Researcher: A glutamate on a target helix sits in the middle of this site, facing a nanobody's CDR1 and CDR2 loops. The target is a thiamine-binding protein domain-containing protein from the Bacteroidota/Chlorobiota group.

Target sequence: MDEKVISAEVSFIPIETNNYFEDVNEVLQIIKNAGIQYEINSFSTIVFGEKTKVFGLLRTIFDAMDVNSKFILVAKISNTCGCKIKN

Starting nanobody: QVQLVESGGGSVQAGGSLRLSCAASGRTVSSYYMAWFRQAPGKERENVAVILLKSGLTYYAESVKGRFTISRDNAKNTVYLQMNSLKPEDTAVYYCAATKLLIDSDYRPEDYDYWGQGTQVTVSS

Structure prediction before any mutation:
Amino acid sequence: MDEKVISAEVSFIPIETNNYFEDVNEVLQIIKNAGIQYEINSFSTIVFGEKTKVFGLLRTIFDAMDVNSKFILVAKISNTCGCKIKN
Amino acid sequence: QVQLVESGGGSVQAGGSLRLSCAASGRTVSSYYMAWFRQAPGKERENVAVILLKSGLTYYAESVKGRFTISRDNAKNTVYLQMNSLKPEDTAVYYCAATKLLIDSDYRPEDYDYWGQGTQVTVSS
Repeated sequence: MDEKVISAEVSFIPIETNNYFEDVNEVLQIIKNAGIQYEINSFSTIVFGEKTKVFGLLRTIFDAMDVNSKFILVAKISNTCGCKIKN
Repeated sequence: QVQLVESGGGSVQAGGSLRLSCAASGRTVSSYYMAWFRQAPGKERENVAVILLKSGLTYYAESVKGRFTISRDNAKNTVYLQMNSLKPEDTAVYYCAATKLLIDSDYRPEDYDYWGQGTQVTVSS
């Protein structure tokens, strides 16, 4: 009973911080633990997965980082995926 | 440099509970990505649970999800592993591990810089 696979390009942009790497690293671990396919690049991370998991991931990133940091979370979301699901 | 010492291991019957402690010294646990690993005889060391540095989010191996809980107490500088509904398969040496940075990590042993000596957990039928 699988939902439609969608994609999102996610950029997490810490603001007013002295340690960008620590904040970005935490978000990357959250993405990695979401149980969906992802590809990390120099500017963003692309995720591919079931709609509920992708939107749930965005909410999780926001709520998790909202506690102790300031940031901008940018997402481009598509209802399509031109990807291989695995790896 | 942080030093880690595990405690709380022992023998219990299947269905029982144990709480492992990992006391840190030299540095605070809140400055590290902390994890529990275990190694059964003849098997490779495997990740059991992790707690993320900033968010405090926790993640578990499928084999222990719903039964084990990782937590940390910054005031006591200690990380815990609460193990409930223990099974004979959970028999292993349990290790506490720490690192400052996780990049693209699958929580493999090589991702962690600091290790405790381990504590034995034995679960009998």

Modeller: That is target Glu26, numbering sequentially along each chain rather than by an antibody scheme. All structures and outcomes here are computed predictions, and none comes from an assay. Each variant is compared with the incumbent, the best design so far.

Researcher: Does Tyr59 to Asn, in the binder's CDR2, make it stick better to the target?

Modeller: No, predicted binding is far worse. Tyr59 rests against target Asn33, and the variant has no reliable docked arrangement. Asparagine is probably too short to replace the ring's broad surface.

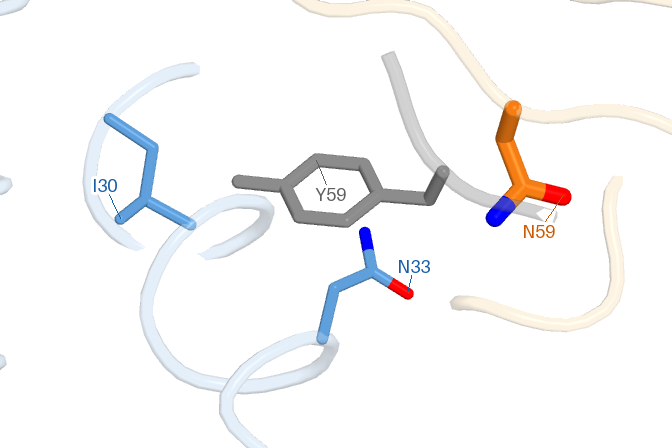
Tyr59 to Asn near target Ile30 and Asn33, with the old side chain gray, the new one orange and target residues blue. Throughout, dashed lines are the polar contacts of just the one model drawn; the description keeps to bonds found in a majority of the models.

Researcher: Is binding diminished in the Asp104 to Thr variant, in CDR3?

Modeller: No, it is predicted to be about the same. Asp104 hydrogen-bonds to target Tyr38 and makes a backbone hydrogen bond with target Lys32. Threonine trades these for a backbone bond with target Gln29, so the acid appears dispensable.

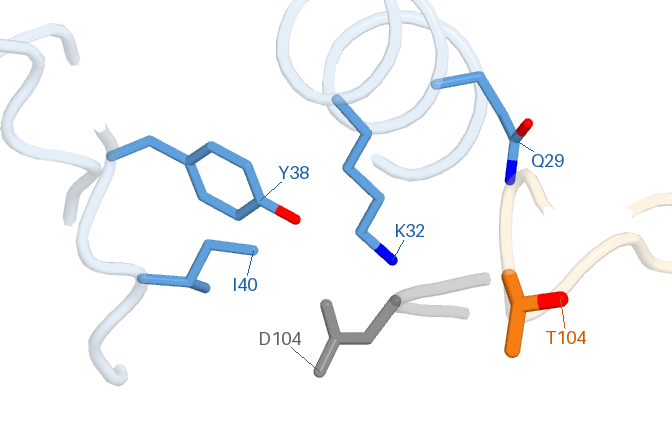
Asp104 to Thr, with target Gln29, Lys32, Tyr38 and Ile40.

Researcher: Predict the outcome of Asp104 to Gln on complex formation.

Modeller: It is predicted to be essentially unaffected. Gln104 also switches to a backbone bond with target Gln29, binder Ile103 gains one too, and binder Ser105 settles against target Lys32. The loop seems to have alternative ways of holding on.

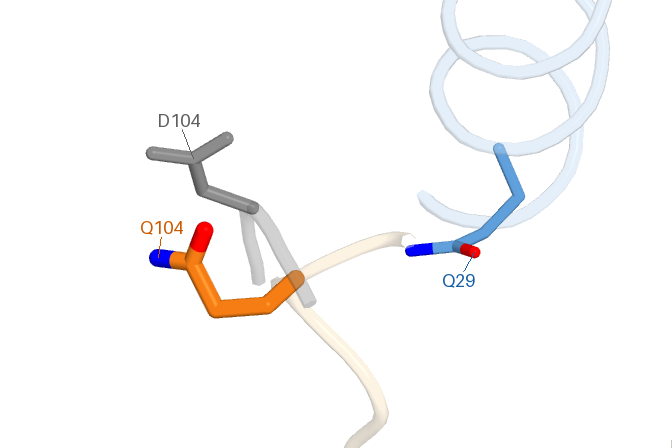
Asp104 to Gln near target Gln29, with the old binder laid onto the new pose.

Researcher: Does Leu52 to Lys, in CDR2, improve binding?

Modeller: No, it makes predicted binding far worse. Leu52 lies against target Glu26 and Gln29, and with lysine no convincing complex forms in the model. Despite the nearby acid, this spot probably needs a nonpolar side chain, since burying a charge is costly.

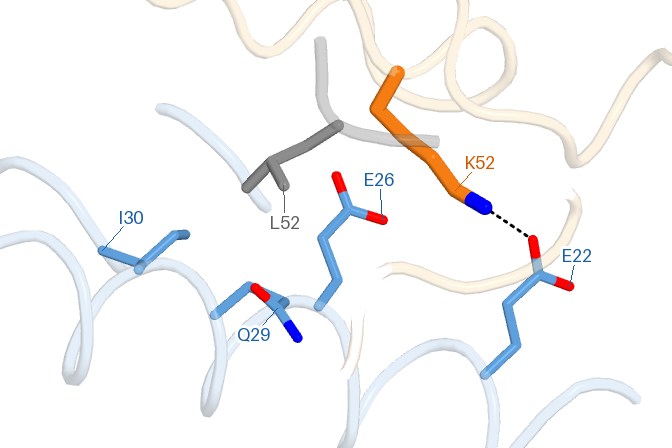
Leu52 to Lys, with target Glu22, Glu26, Gln29 and Ile30.

Researcher: Is binding diminished by Thr99 to Val, in CDR3?

Modeller: No, it is predicted to be enhanced, and this variant becomes the incumbent. Neither residue keeps steady contact with the target, though binder Ser105 now leans on target Lys32. Replacing a hydroxyl with a methyl may help seat the loop, but the contacts don't establish why.

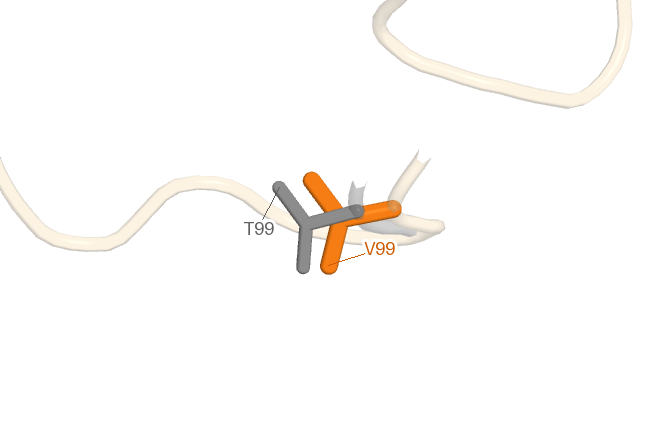
Thr99 to Val, with no target residue close enough to draw.

Researcher: What do Leu52 to Gln and Ser55 to Phe, together in CDR2, do to complex formation?

Modeller: It is predicted to be strongly disfavoured. Leu52 covers target Glu26 and Gln29, while Ser55 hydrogen-bonds to target Glu26 and nestles against target Ala64. The variant finds no dependable pose. Either added polarity at 52 or bulk at 55 could be responsible.

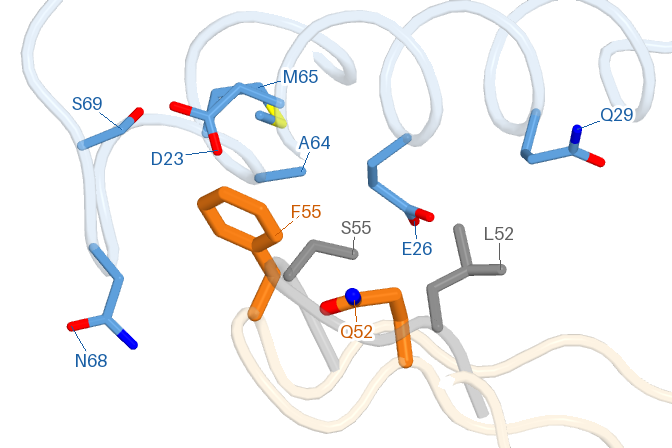
Leu52 to Gln and Ser55 to Phe, with target Asp23, Glu26, Gln29, Ala64, Met65, Asn68 and Ser69.

Researcher: Does Ser55 to Asn alone make the binder stick better?

Modeller: No, it is expected to bind far worse. Serine's side-chain and backbone bonds with target Glu26 give way to an uncertain pose. Asparagine can hydrogen-bond too, so the likely problem is size or geometry in the space beside target Ala64.

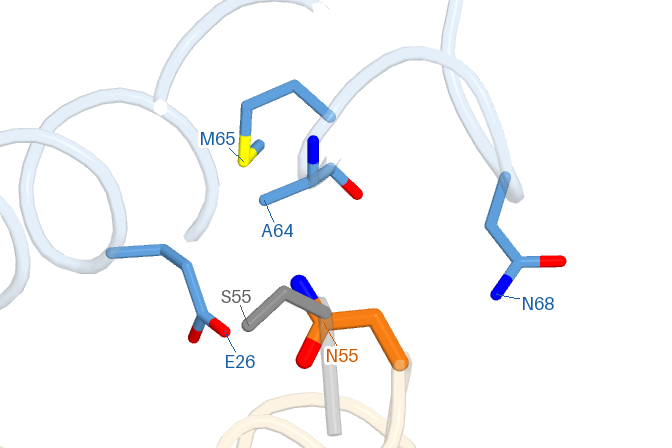
Ser55 to Asn, laid onto the earlier design's pose, with target Glu26, Ala64, Met65 and Asn68.

Researcher: Is binding diminished in the Leu102 to His variant, in CDR3?

Modeller: No, the prediction is about level. Leu102 makes backbone bonds with target Asn25 and Gln29 and lies against the latter, whereas histidine only grazes Asn25. Some other hydrogen bonds go too, but there may be compensation: binder Tyr33 presses on target Glu26, and binder Ile103 on target Leu28.

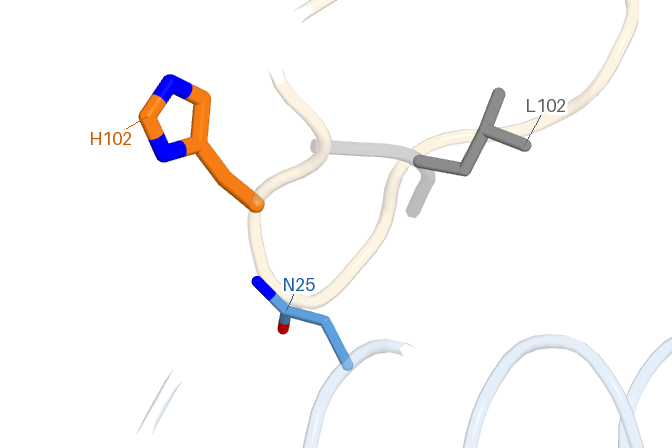
Leu102 to His near target Asn25, with the old binder laid onto the new pose.

Researcher: Predict the outcome of Tyr59 to Asn, now with Val99 in place.

Modeller: Complex formation is again predicted to be strongly disfavoured. Without the ring against target Asn33, the binder cannot be placed with confidence. Val99 doesn't rescue the edit.

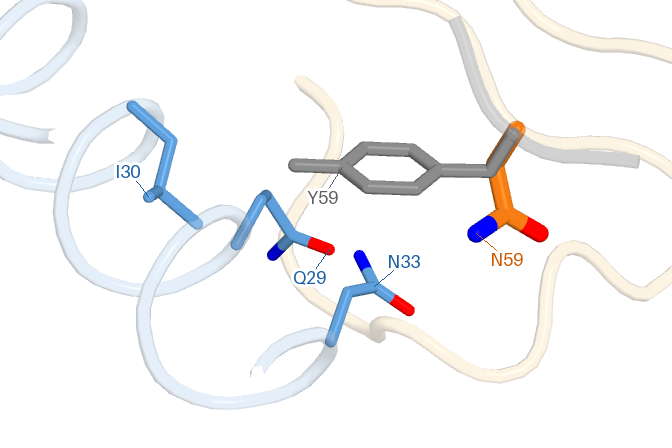
Tyr59 to Asn, with target Gln29, Ile30 and Asn33.

Researcher: Does Leu101 to Gly, in CDR3, strengthen binding?

Modeller: No, predicted binding is worse. Leu101 rests on target Asn25, but glycine makes no lasting contact, and binder Asp104 loses a backbone bond with target Gln29. Glycine removes packing surface and probably loosens the loop.

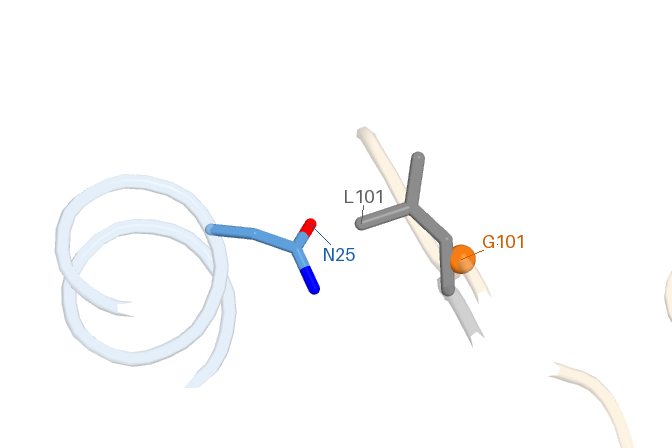
Leu101 to Gly, with target Asn25.

Researcher: Is binding diminished by Leu102 to Phe?

Modeller: No, it is undiminished in the model. Phenylalanine keeps the backbone bond with target Asn25 and the packing on target Gln29. Backbone bonds from binder positions 102 and 104 to Gln29 go, while binder Asp104 gains a salt bridge with target Lys32. This position seems to accept varied shapes.

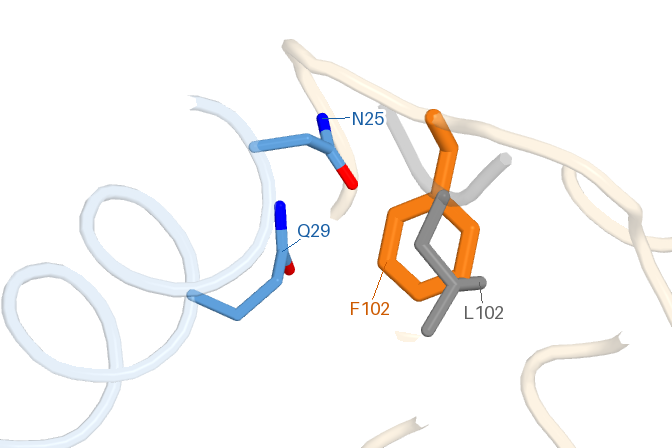
Leu102 to Phe, with target Asn25 and Gln29.

Researcher: How does Leu53 to Lys, in CDR2, affect complex formation?

Modeller: It is predicted to be favoured, making this the new incumbent. Leu53 offers a backbone bond with target Glu26; lysine instead forms a salt bridge with target Glu22. Binder Leu101 also reaches Glu22, though binder Leu102 loses its backbone bond with target Gln29. Positive charge plausibly suits this acidic patch, though it need not be the only way to improve on leucine.

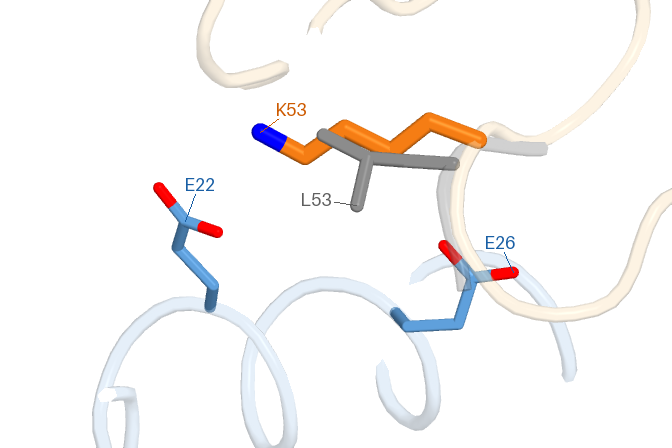
Leu53 to Lys, with target Glu22 and Glu26.

Researcher: Does Thr28 to Ser, in CDR1, make the binder stick better?

Modeller: No, predicted binding stays roughly where it was, so the incumbent stands. Neither side chain steadily touches the target. Binder Leu102 regains its backbone bond with target Gln29, while binder Leu101 slips off target Glu22.

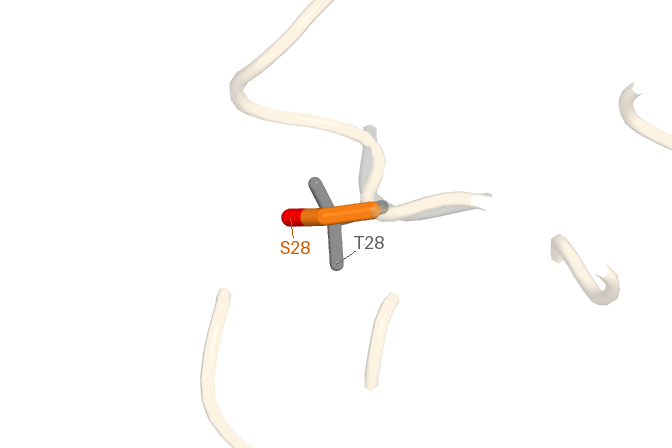
Thr28 to Ser, with no target residue near enough to show.

Researcher: Is binding diminished with Tyr33 to Ala in CDR1 plus Ser55 to Arg in CDR2?

Modeller: Yes, it is predicted to be greatly diminished. Binder Tyr33 hydrogen-bonds to target Asn25 and Glu26, and binder Ser55 also holds Glu26. The variant has no credible pose. Alanine removes the ring and hydroxyl, and arginine may crowd serine's niche, but their effects can't be separated here.

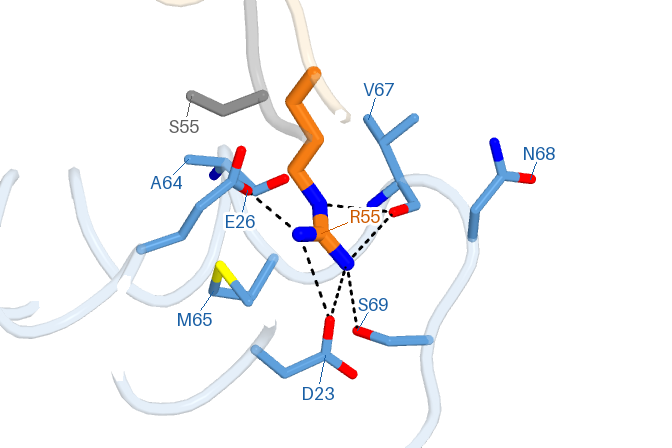
Ser55 to Arg, with target Asp23, Glu26, Ala64, Met65, Val67, Asn68 and Ser69.

Researcher: Predict the outcome of Leu102 to Ile with Tyr107 to Ser, both in CDR3.

Modeller: Complex formation is predicted to be favoured, and both edits enter the incumbent. Isoleucine keeps leucine's contacts with target Asn25 and Gln29, while serine gives up tyrosine's hydrogen bonds to target Gln29 and Asn33. Binder Tyr33 now lies against target Glu26 and Gln29, and binder Asp104 replaces Ile103 and Ser105 in contacting target Lys32. The interface may settle more comfortably, but neither edit can be credited alone.

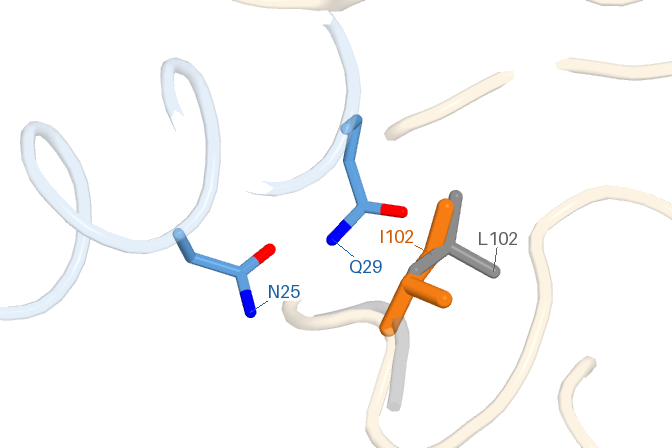
Leu102 to Ile, with target Asn25 and Gln29.

Researcher: Does Leu101 to Gly help in this incumbent?

Modeller: No, predicted binding is far worse. Leu101 now spans target Glu22 and Asn25, whereas glycine only brushes Asn25. Binder Ile102 and Ile103 pick up other contacts, but Ile102 loses its backbone bond with Asn25, and binder Asp106 its bond to target Asn33. The leucine's wider role may explain the larger penalty this time.

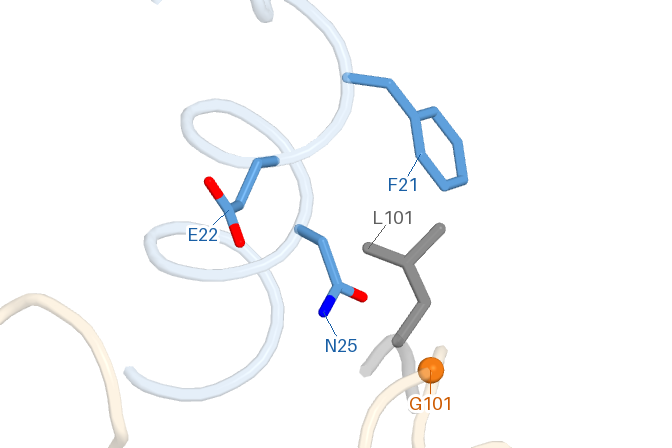
Leu101 to Gly, with target Phe21, Glu22 and Asn25.

Researcher: Is binding diminished by Tyr33 to Gly alone?

Modeller: Yes, severely, according to the prediction. Binder Tyr33 hydrogen-bonds to target Asn25 and Glu26 and packs against Glu26 and Gln29. With glycine, no trustworthy pose remains, suggesting that this large aromatic side chain anchors the binder on the helix.

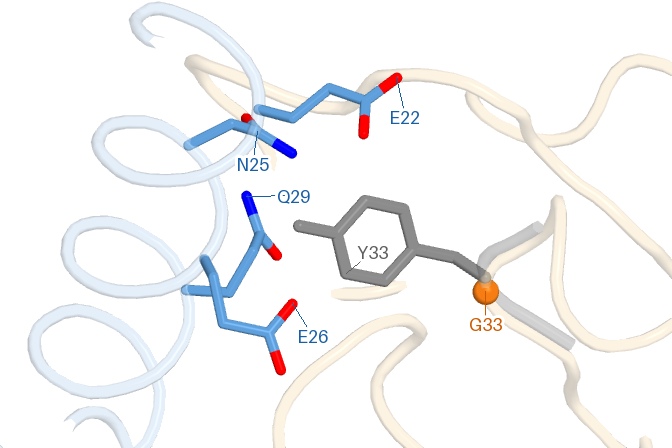
Tyr33 to Gly, with target Glu22, Asn25, Glu26 and Gln29.

Researcher: What does Gly56 to Asp, in CDR2, do to complex formation?

Modeller: It is predicted to be disfavoured. Both residues just skim target Glu26. Binder Ile102 gains a backbone bond with target Gln29, but binder Asp104 and Asp106 lose bonds with target Lys32 and Asn33, respectively. Charge repulsion or a strained turn is possible; the local contacts don't settle it.

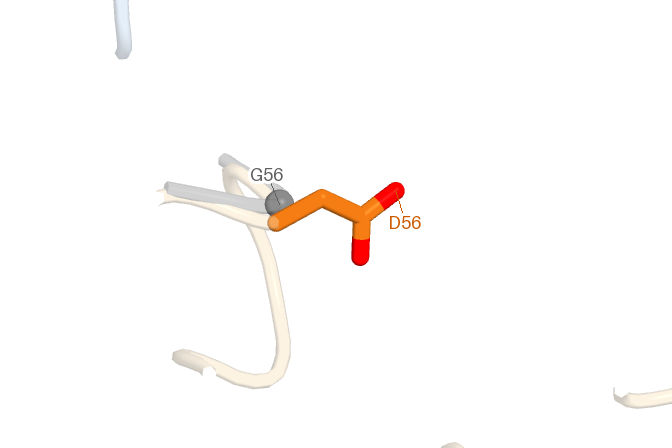
Gly56 to Asp, with no target residue within drawing range.

Researcher: Does Lys53 to Pro, in CDR2, make the binder stick better?

Modeller: Yes, it improves predicted binding and becomes the incumbent. Lysine's salt bridge with target Glu22 gives way to proline resting on target Glu26. Binder Leu52 shifts from target Gln29 to Ile30, and binder Lys54 gains a backbone bond with target Asn68. Binder Tyr33 loses some contact with Glu26 but bonds to the backbone of target Asn25. Proline may stiffen the loop in a useful shape, and the charge is evidently optional.

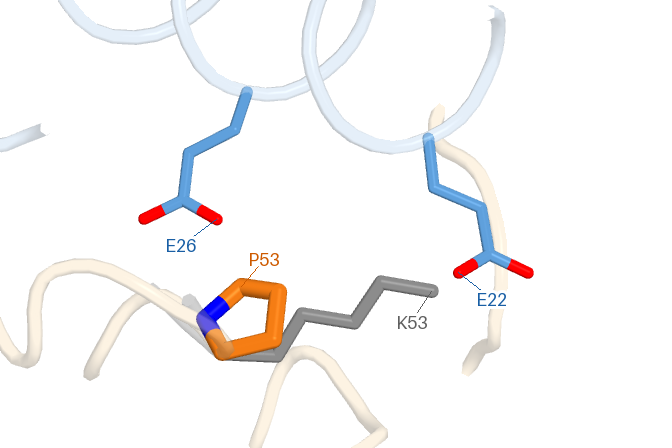
Lys53 to Pro, with target Glu22 and Glu26.

Researcher: Which design is best overall?

Modeller: That one, carrying Leu53 to Pro, Thr99 to Val, Leu102 to Ile and Tyr107 to Ser. It is predicted to bind far better than the start, with a confidently modelled interface.

Final nanobody: QVQLVESGGGSVQAGGSLRLSCAASGRTVSSYYMAWFRQAPGKERENVAVILPKSGLTYYAESVKGRFTISRDNAKNTVYLQMNSLKPEDTAVYYCAAVKLIIDSDSRPEDYDYWGQGTQVTVSS

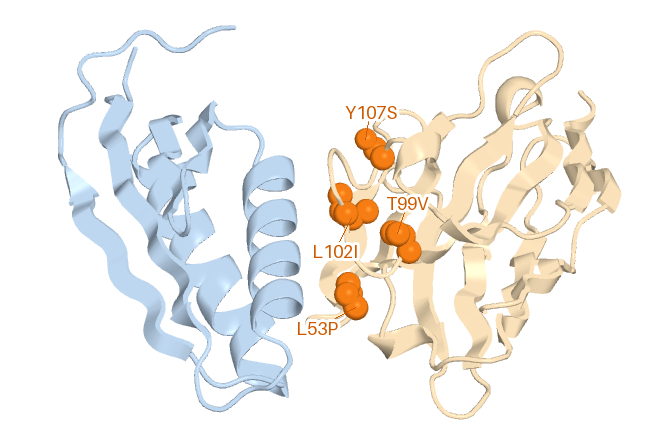
The final complex, with the target pale blue, the binder pale orange and side chains that differ from the start as orange spheres.

Researcher: What does this target want from a binder?

Modeller: The predictions favour a close fit around target Glu26 and its helix. On the binder, that means an aromatic hydrogen-bonding Tyr33 against target Asn25 and Gln29, nonpolar Leu52 against target Glu26 and Ile30, and small Ser55 bonding to Glu26. They also favour binder Tyr59 against target Asn33 and binder Leu101 across target Glu22 and Asn25.

At binder position 53, proline is preferred over lysine, and lysine over leucine. Val99 helps without steady contact, Ile102 and Ser107 help as a pair, and positions 102 and 104 tolerate variety. Binder Lys54, pairing with target Asp23, and Leu57, against target Ile30 and Ala64, also contribute contacts but are untested.

The predictions argue against stripping the binder's large side chains at 33, 59 or 101, putting lysine at 52, enlarging 55 or placing aspartate at 56.